The binder covered a largely hydrophobic surface of the HAD-superfamily hydrolase (subfamily IA, variant 3) from Glycocaulis alkaliphilus, made up of β-strands and the helices beside them. A minibinder of 63 residues, it placed its single strand between two target strands and laid its two helices alongside.

Target sequence: MSKRIARRCEAPEIALRELQDVVSTQQLITGAMSLSELYEDIRSKHGLNQDYDGFLSEWKKPYSELMPGIDGLIDTLSKCAKLVLLSNVDAYYWPTIEDRHPIISRFDHKVLSFDCGMAKPDPEIYAYTERVAGFLSADCLFLDDKMENIEAAEKRGWSGHCFTSVAAFMNASATP

Starting binder sequence: MTREERRRRRRERLRRRIRELEEELEEDPDDEEAAFAAAVARRFLRLVLADGKDPPDVIIIAI

Predicted structure:
């Protein structure tokens, strides 16, 4: 998304860097900043040749491929345990994720950063997740693709496993 | 029911599910859906056992 938006600016490389910097501050995924505020900032500073509706449309376009096998993984795990979704995501992109992943309906609880105003690896989101889903720190397994999120969860007593793809999960160091 | 008993029952259910999928594969070895589900369940069981713990009550995952 950031590259597609930056291409519509007078100085695309500078606009891309600022977009990436703003995204990295977690203001959108915690709801501390609205997408219209980001739009006005980019438009005013970088001459974005696009109205807000066009900007929003570009923001909502999928920017990554679907993870192969994820629906089958979730379906199988849902039969073995309660599932909790814990995602860093903004309110504007979340509908795109929902549309691409019908299997999300199998989750018993959904903890979304934009909805609670907190994001991984903030210790408060892990405490919040325990309260919402009603479980003890020792009774869960956490799958996440970023070690910093895993490490923060482990400080709380969660068991974590770095999860970057279904293929990696299936092949990591285990023998049948 | 105690926490330990609940976790033990989850382990037993997981192993039973694996056996069921393996039996389906014996009858239809080309059942790709059953093969995938069995592989996931076996991997999950091994991950939990390698940590020296019973299967958890809750799995937390990002998409």
């Amino acid at each position: 998304m950031s590259k597609r938006i930056a291409r519509r600016c007078e100085a695309p490389e500078i606009a891309l860097r600022e977009l990436q910097d703003v995204v990295s501050t977690q203001q959108l995924i915690t709801g501390a900043m609205s997408l219209s505020e980001l739009y006005e900032d980019i438009r005013s500073k970088h001459g974005l040749n696009q109205d807000y509706d066009g900007f929003l449309s570009e923001w909502k376009k999928p920017y990554s491929e679907l993870m192969p096998g994820i629906d089958g993984l979730i379906d199988t795990l849902s039969k073995c345990a309660k599932l909790v979704l814990l995602s860093n995501v903004d309110a504007y992109y979340w509908p795109t994720i929902e549309d691409r992943h019908p299997i999300i309906s199998r989750f018993d609880h959904k903890v979304l950063s934009f909805d609670c105003g907190m994001a991984k690896p903030d210790p408060e989101i892990y405490a919040y997740t325990e309260r919402v889903a009603g479980f003890l720190s020792a009774d869960c397994l956490f799958l996440d693709d970023k070690m910093e999120n895993i490490e923060a969860a482990e400080k709380r007593g969660w068991s974590g496993h770095c999860f970057t793809s279904v293929a990696a999960f299936m092949n990591a160091s285990a023998t049948p | 029911m105690t926490r330990e008993e609940r976790r033990r029952r989850r382990r037993e259910r997981l192993r039973r599910r694996i056996r069921e999928l393996e039996e389906e594969l014996e009858e239809d070895p080309d059942d790709e859906e059953a093969a995938f589900a069995a592989a996931v369940a076996r991997r999950f069981l091994r991950l939990v056992l390698a940590d020296g713990k019973d299967p958890p009550d809750v799995i937390i995952i990002a998409i």

Nothing was measured: all structures and outcomes here are computed predictions.

## Step 1: F36H/A37L/K53E

The short version for F36H/A37L/K53E: likely worse binding, as predicted against the starting design. In binder helix 2, Phe36 had covered target Gly69, Gly72 and Val166, and Ala37 had grazed target Thr76. Binder loop residue Lys53 had hydrogen-bonded to target Ser159. The mutant could not be placed reliably, leaving the cause unresolved.

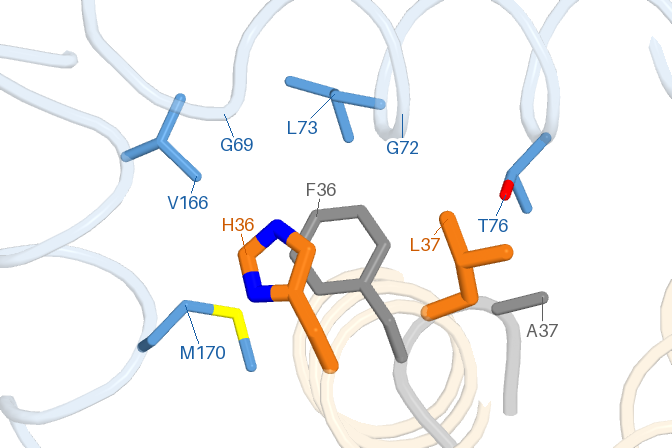
F36H/A37L near target Gly69, Gly72 and Thr76, with old side chains gray, new ones orange and target residues blue. In every panel, a dashed line is a polar contact in that particular model; the discussion ignores those that don't recur across predictions.

## Step 2: R43W/P56Q/V58H

Introducing R43W/P56Q/V58H brought a decline in predicted binding. Binder Arg43 had hydrogen-bonded to the target backbone at Phe169 and Ala172, Pro56 had rested on target Cys140 and Leu141, and Val58 on target Lys82, Val84 and Phe135. Larger replacements may have fitted poorly, but no dependable complex emerged.

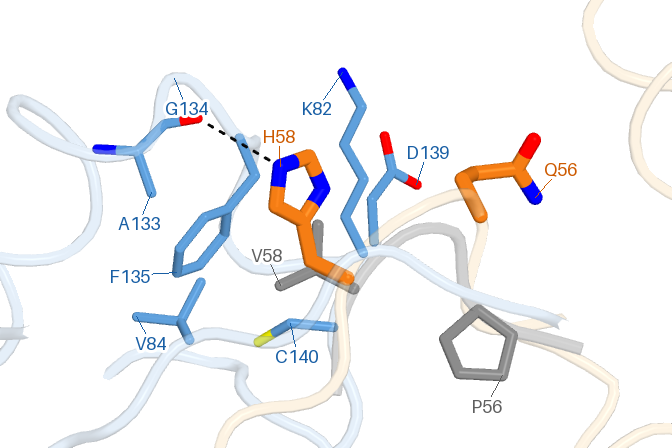
V58H/P56Q near target Val84, Phe135 and Cys140.

## Step 3: R10Y/F36Y/A37Y

As a result of R10Y/F36Y/A37Y, predicted affinity decreased. Binder Arg10 had no stable contact to lose. Crowding at binder positions 36 and 37 was plausible, although the mutant's placement was too uncertain to tell.

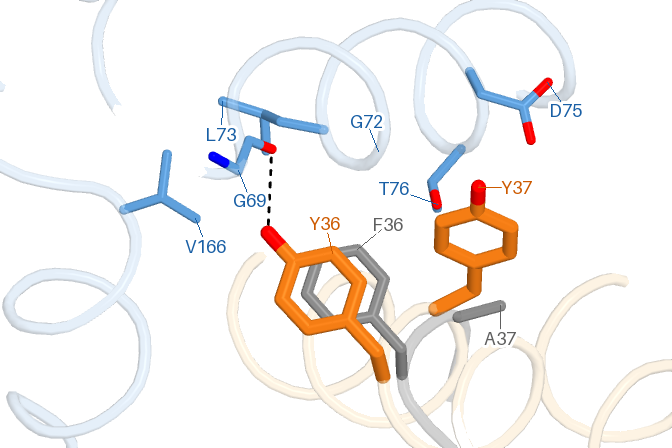
F36Y/A37Y near target Gly72, Thr76 and Val166.

## Step 4: I60M

Carrying I60M, the binder was predicted to bind like the best design so far. This strand position kept target Val84, Phe135, Cys140, Phe142 and Trp158 as neighbors and exchanged Leu86 for Thr129. Flexible, nonpolar methionine apparently suited the pocket about equally well.

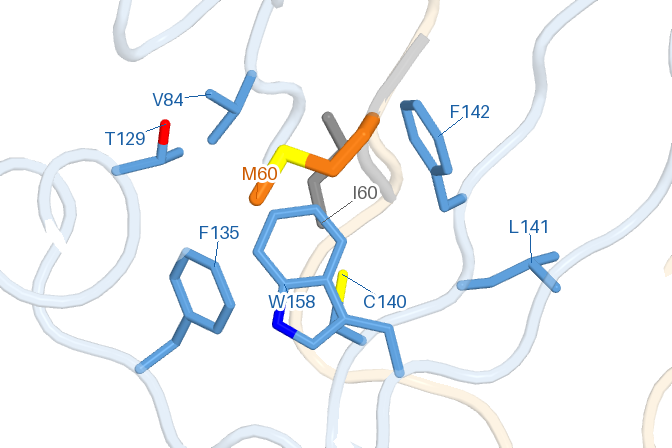
I60M among target Phe135, Phe142 and Trp158.

## Step 5: F36S/V40P/L47R

The modelled effect of F36S/V40P/L47R on binding was neutral. Binder position 36 left its patch, position 40 released target Leu73, Thr76 and Met170, and Arg47 only brushed target His161. New contacts, including a backbone hydrogen bond from binder Ile63 to target Ser87, may have compensated.

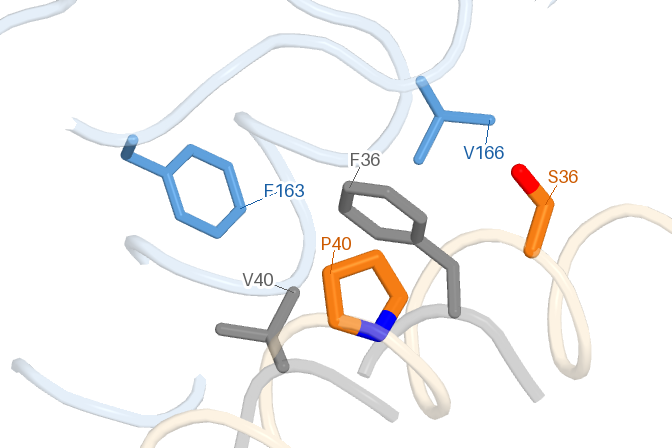
V40P/F36S near target Phe163 and Val166, with the old binder overlaid on the new pose.

## Step 6: R3Y

For R3Y, the computed verdict was unchanged binding. Helix 1 lost the salt bridge from Arg3 to target Asp139, but binder Arg10 formed one instead, suggesting that nearby arginines could substitute for each other.

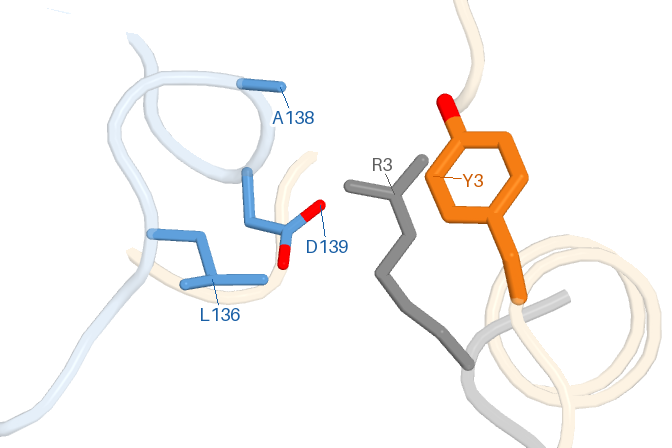
R3Y near target Leu136, Ala138 and Asp139.

## Step 7: R3E/V40I/I59L

In short, the prediction for R3E/V40I/I59L was likely no change. Binder Glu3 lost contact with the similarly charged target Asp139, while the larger Ile40 added target Leu77. In the binder strand, Leu59 traded target Ala81 for Leu141 and Leu143. Gains and losses may have balanced.

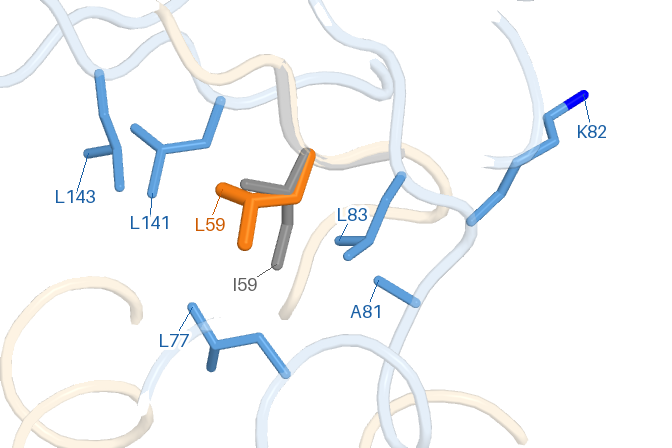
I59L among target Leu77, Leu83, Leu141 and Leu143.

## Step 8: R16E

Introducing R16E gave no shift in predicted binding. Neither side chain at this helix 1 position held a lasting target contact, which probably explains why reversing the charge was tolerated.

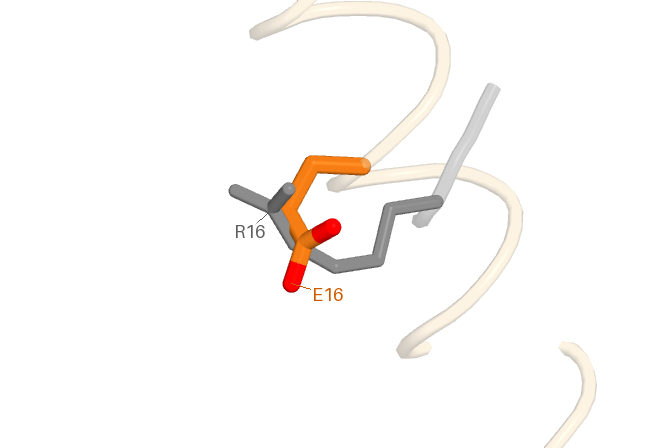
R16E, with no target residue close enough to draw.

## Step 9: L47Y

After L47Y, predicted affinity held. Binder Leu47 had leaned on target His161, whereas tyrosine met target Pro176, apparently an even exchange. The starting design remained the best so far.

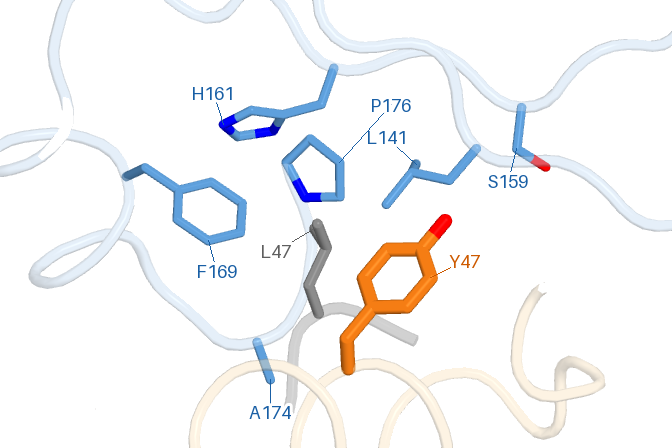
L47Y near target His161 and Pro176.

## Step 10: R17F/F44Y/A62V

Carrying R17F/F44Y/A62V, the binder was predicted to bind far better, and all three mutations were carried forward. In helix 1, Arg17 had put a positive charge beside target Lys79. Phenylalanine instead packed against target Thr76, Lys79 and Cys80, plausibly replacing repulsion with nonpolar contact, since a lysine's hydrocarbon stem can support a ring.

Binder Tyr44 kept target Leu77 and Leu141 and added Cys80. Strand residue Val62 extended its light contacts to target Asp145 and Phe163. No mutation was tested alone, so the gain belonged to the set.

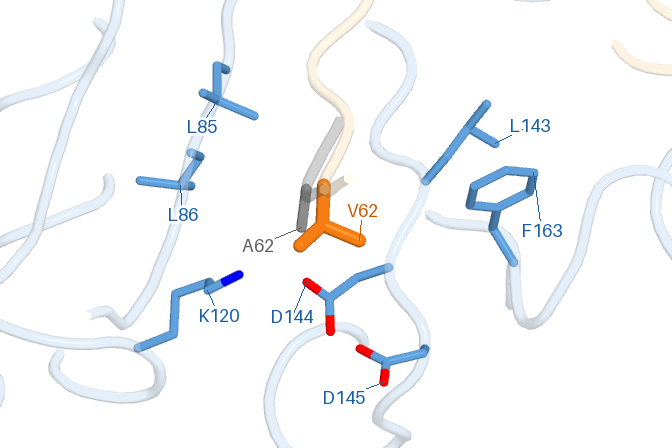
A62V near target Leu143, Asp144 and Phe163.

## Step 11: V40A/A41I/I63K

Judged against the new best design, the predicted effect of V40A/A41I/I63K was a reduction in binding. Binder Ala40 lost target Leu73 and Leu77, although Ile41 settled against target Thr76 and Cys80. At the binder's end, Lys63 hydrogen-bonded to target His101 but gave up Leu85, Ile104 and Phe107. The new contacts probably did not repay the lost hydrophobic burial.

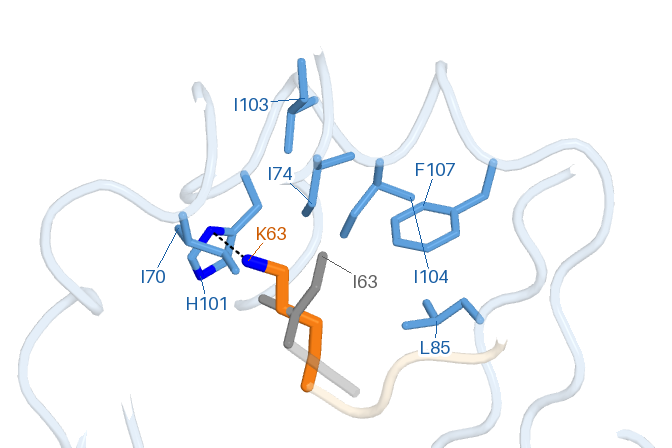
I63K near target Leu85, His101, Ile104 and Phe107.

## Step 12: R7K/L47D/I60M

For R7K/L47D/I60M, the computed verdict was greatly weakened binding. Binder Lys7 lost arginine's salt bridge to target Asp139 and its hydrogen bond to the Ala138 backbone. Charged Asp47 in helix 2 abandoned target Leu141 and His161. Binder Met60 again lost target Leu86, but its earlier neutrality pointed toward the other mutations.

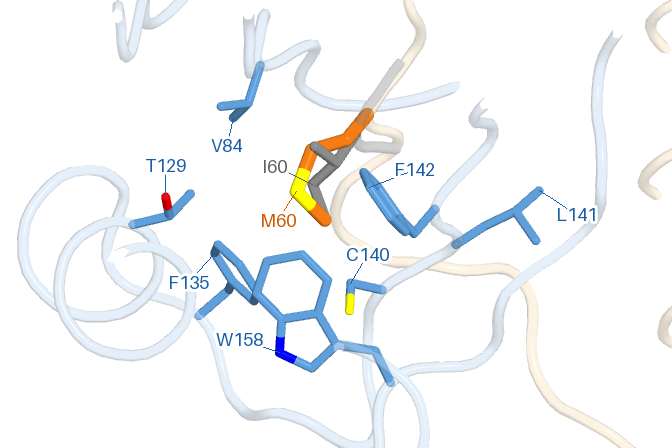
I60M near target Val84, Cys140 and Phe142.

## Step 13: Y44W/P56M/I59Q

The prediction in brief for Y44W/P56M/I59Q: likely far worse binding. Binder Trp44 swapped target Cys80 for Ala81, and Met56 lost proline's contacts with target Asp139 and Cys140. Binder Gln59 kept its backbone pairing but no longer packed against target Leu77, Ala81 and Leu83. A polar amide is costly to bury among such residues, which may have contributed.

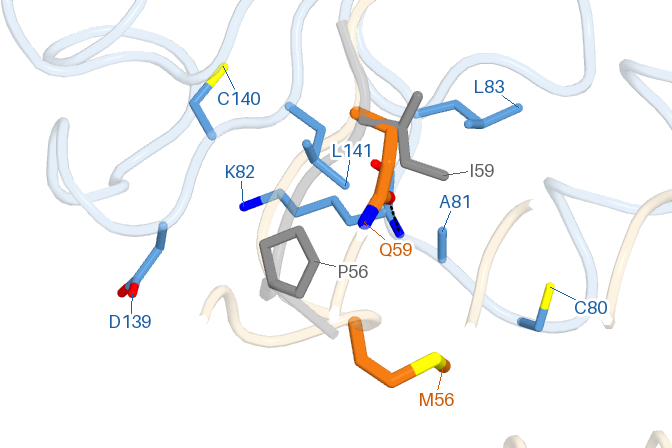
I59Q/P56M near target Ala81, Leu83 and Cys140.

## Step 14: R46H/V58A/I59L

Introducing R46H/V58A/I59L produced a decline in modelled binding. Binder position 46 lost only glancing contacts, and Leu59 repeated the exchange tolerated in step 7. Binder Ala58 kept target Phe135 but lost Lys82 and Val84, making its smaller side chain a reasonable, unproven suspect.

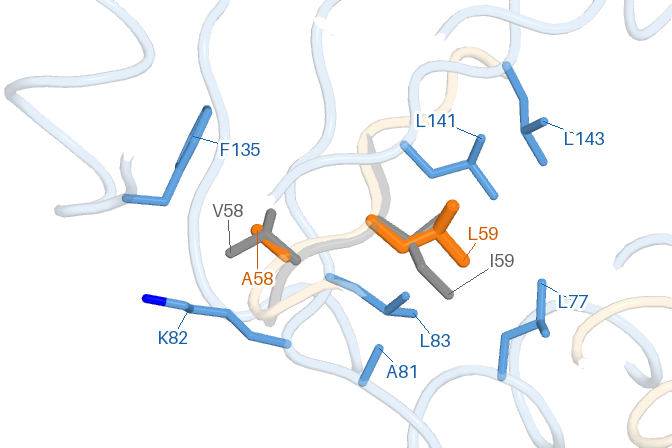
I59L/V58A near target Leu77, Lys82 and Phe135.

## Step 15: R46K/I60E/I61V

As a result of R46K/I60E/I61V, predicted affinity fell sharply. Binder Lys46 stayed peripheral. Binder Glu60 lost target Val84, Phe135, Cys140 and Trp158 and brought its negative charge near Asp144. Binder Val61 lost packing with target Ile74 and Leu143, along with backbone bonds to Val84 and Leu86. Both charge and loosened strand pairing could have been responsible.

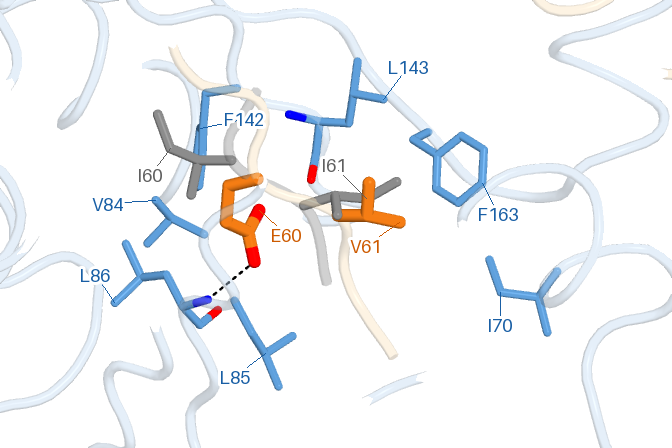
I60E/I61V near target Val84, Leu86 and Phe142.

## Step 16: V58T

Carrying V58T, the binder was expected to bind better than the best design so far, and the mutation was kept. Threonine, branched like valine but bearing a hydroxyl, preserved packing with target Lys82, Val84 and Phe135 and backbone bonds to Asp139 and Leu141. Its own contacts therefore did not explain the gain. The benefit may have been indirect, as target Asp139 acquired a salt bridge with binder Arg10 and a hydrogen bond from the backbone of binder Asp57.

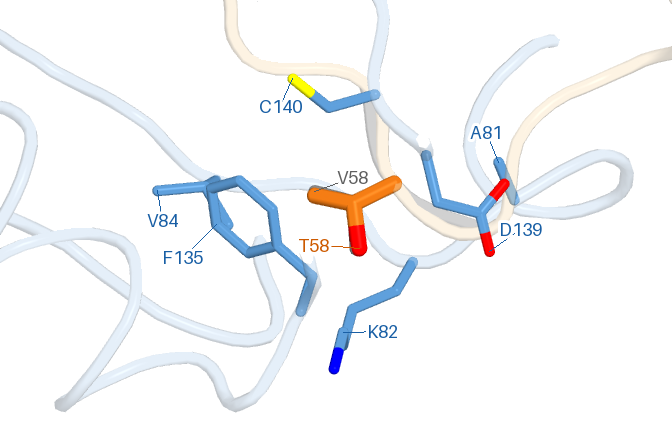
V58T near target Lys82, Val84, Phe135 and Asp139.

## Step 17: R43G/L47V/D51T

The predicted effect of R43G/L47V/D51T on binding was an improvement, and these helix 2 mutations were retained. Binder Gly43 surrendered arginine's hold on target Phe169, while Val47 reached that ring and kept target Leu141 and His161. Binder Thr51 met target Ser159, where aspartate had lacked a steady partner. Binder Phe36 and Ala39 also gained target Met170, so the combination may have let the helix settle more snugly.

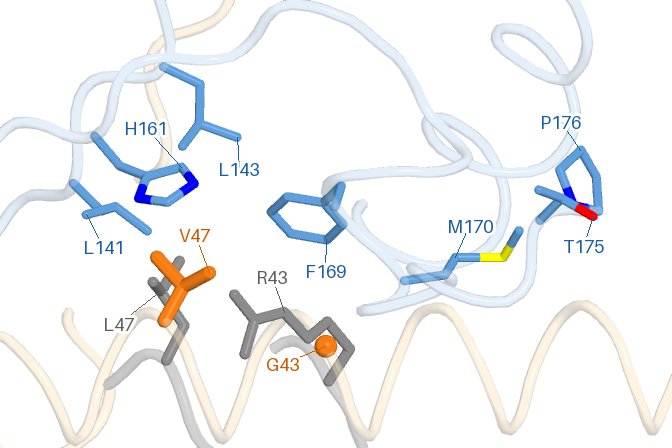
L47V/R43G near target Leu141, His161 and Phe169.

## Step 18: R3Y/D57T/I63V

For R3Y/D57T/I63V, the computed verdict was unchanged binding, and the set was not kept. Binder Tyr3 and Thr57 both hydrogen-bonded to target Asp139. Replacing binder Asp57 removed a like-charge pairing there but also a salt bridge with target Lys82, perhaps cancelling the benefit. Binder Val63 retained isoleucine's partners.

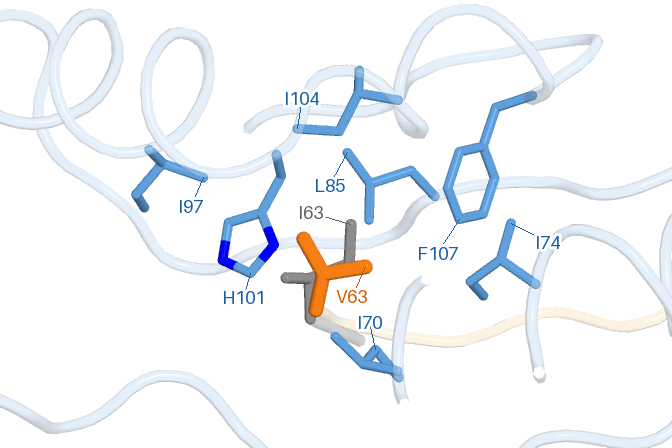
I63V among target Leu85, His101, Ile104 and Phe107.

## The final design

The best design overall came from step 17. It carried R17F/R43G/F44Y/L47V/D51T/V58T/A62V and was predicted to bind far better than the start, with a confidently modelled interface.

Final binder sequence: MTREERRRRRRERLRRFIRELEEELEEDPDDEEAAFAAAVARGYLRVVLATGKDPPDTIIIVI

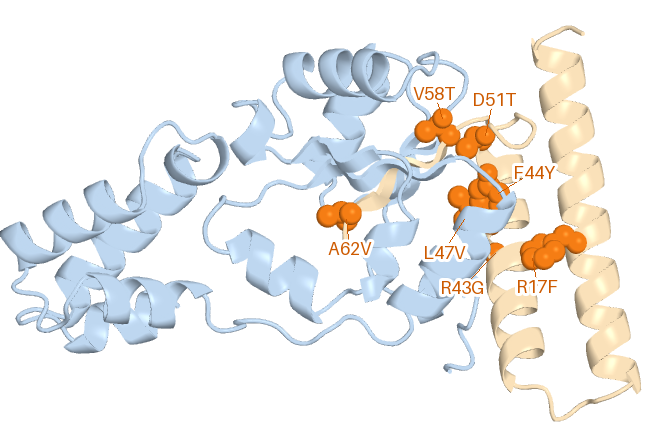
The final complex, with the target pale blue, the binder pale orange and changed side chains as orange spheres.

## What this target wants

The predictions favored a binder strand paired on both sides, with hydrophobic side chains at positions 59 to 61 and at terminal position 63. Threonine was preferred to valine at 58, the only gain traced to a single mutation.

In the binder helices, they favored a combination of Phe17 and Tyr44 around target Cys80, and compact residues at 43, 47 and 51 facing target Phe169, His161 and Ser159. Binder arginines at 7 and 10 complemented target Asp139. Binder Phe36 and Val40 added nonpolar coverage, though one variant lost it without a predicted cost.

The changes to avoid, all inferred from combined mutations, were polar or charged residues at binder positions 59, 60 and 63, aspartate at 47, replacement of Pro56, and shorter side chains at 58 and 61.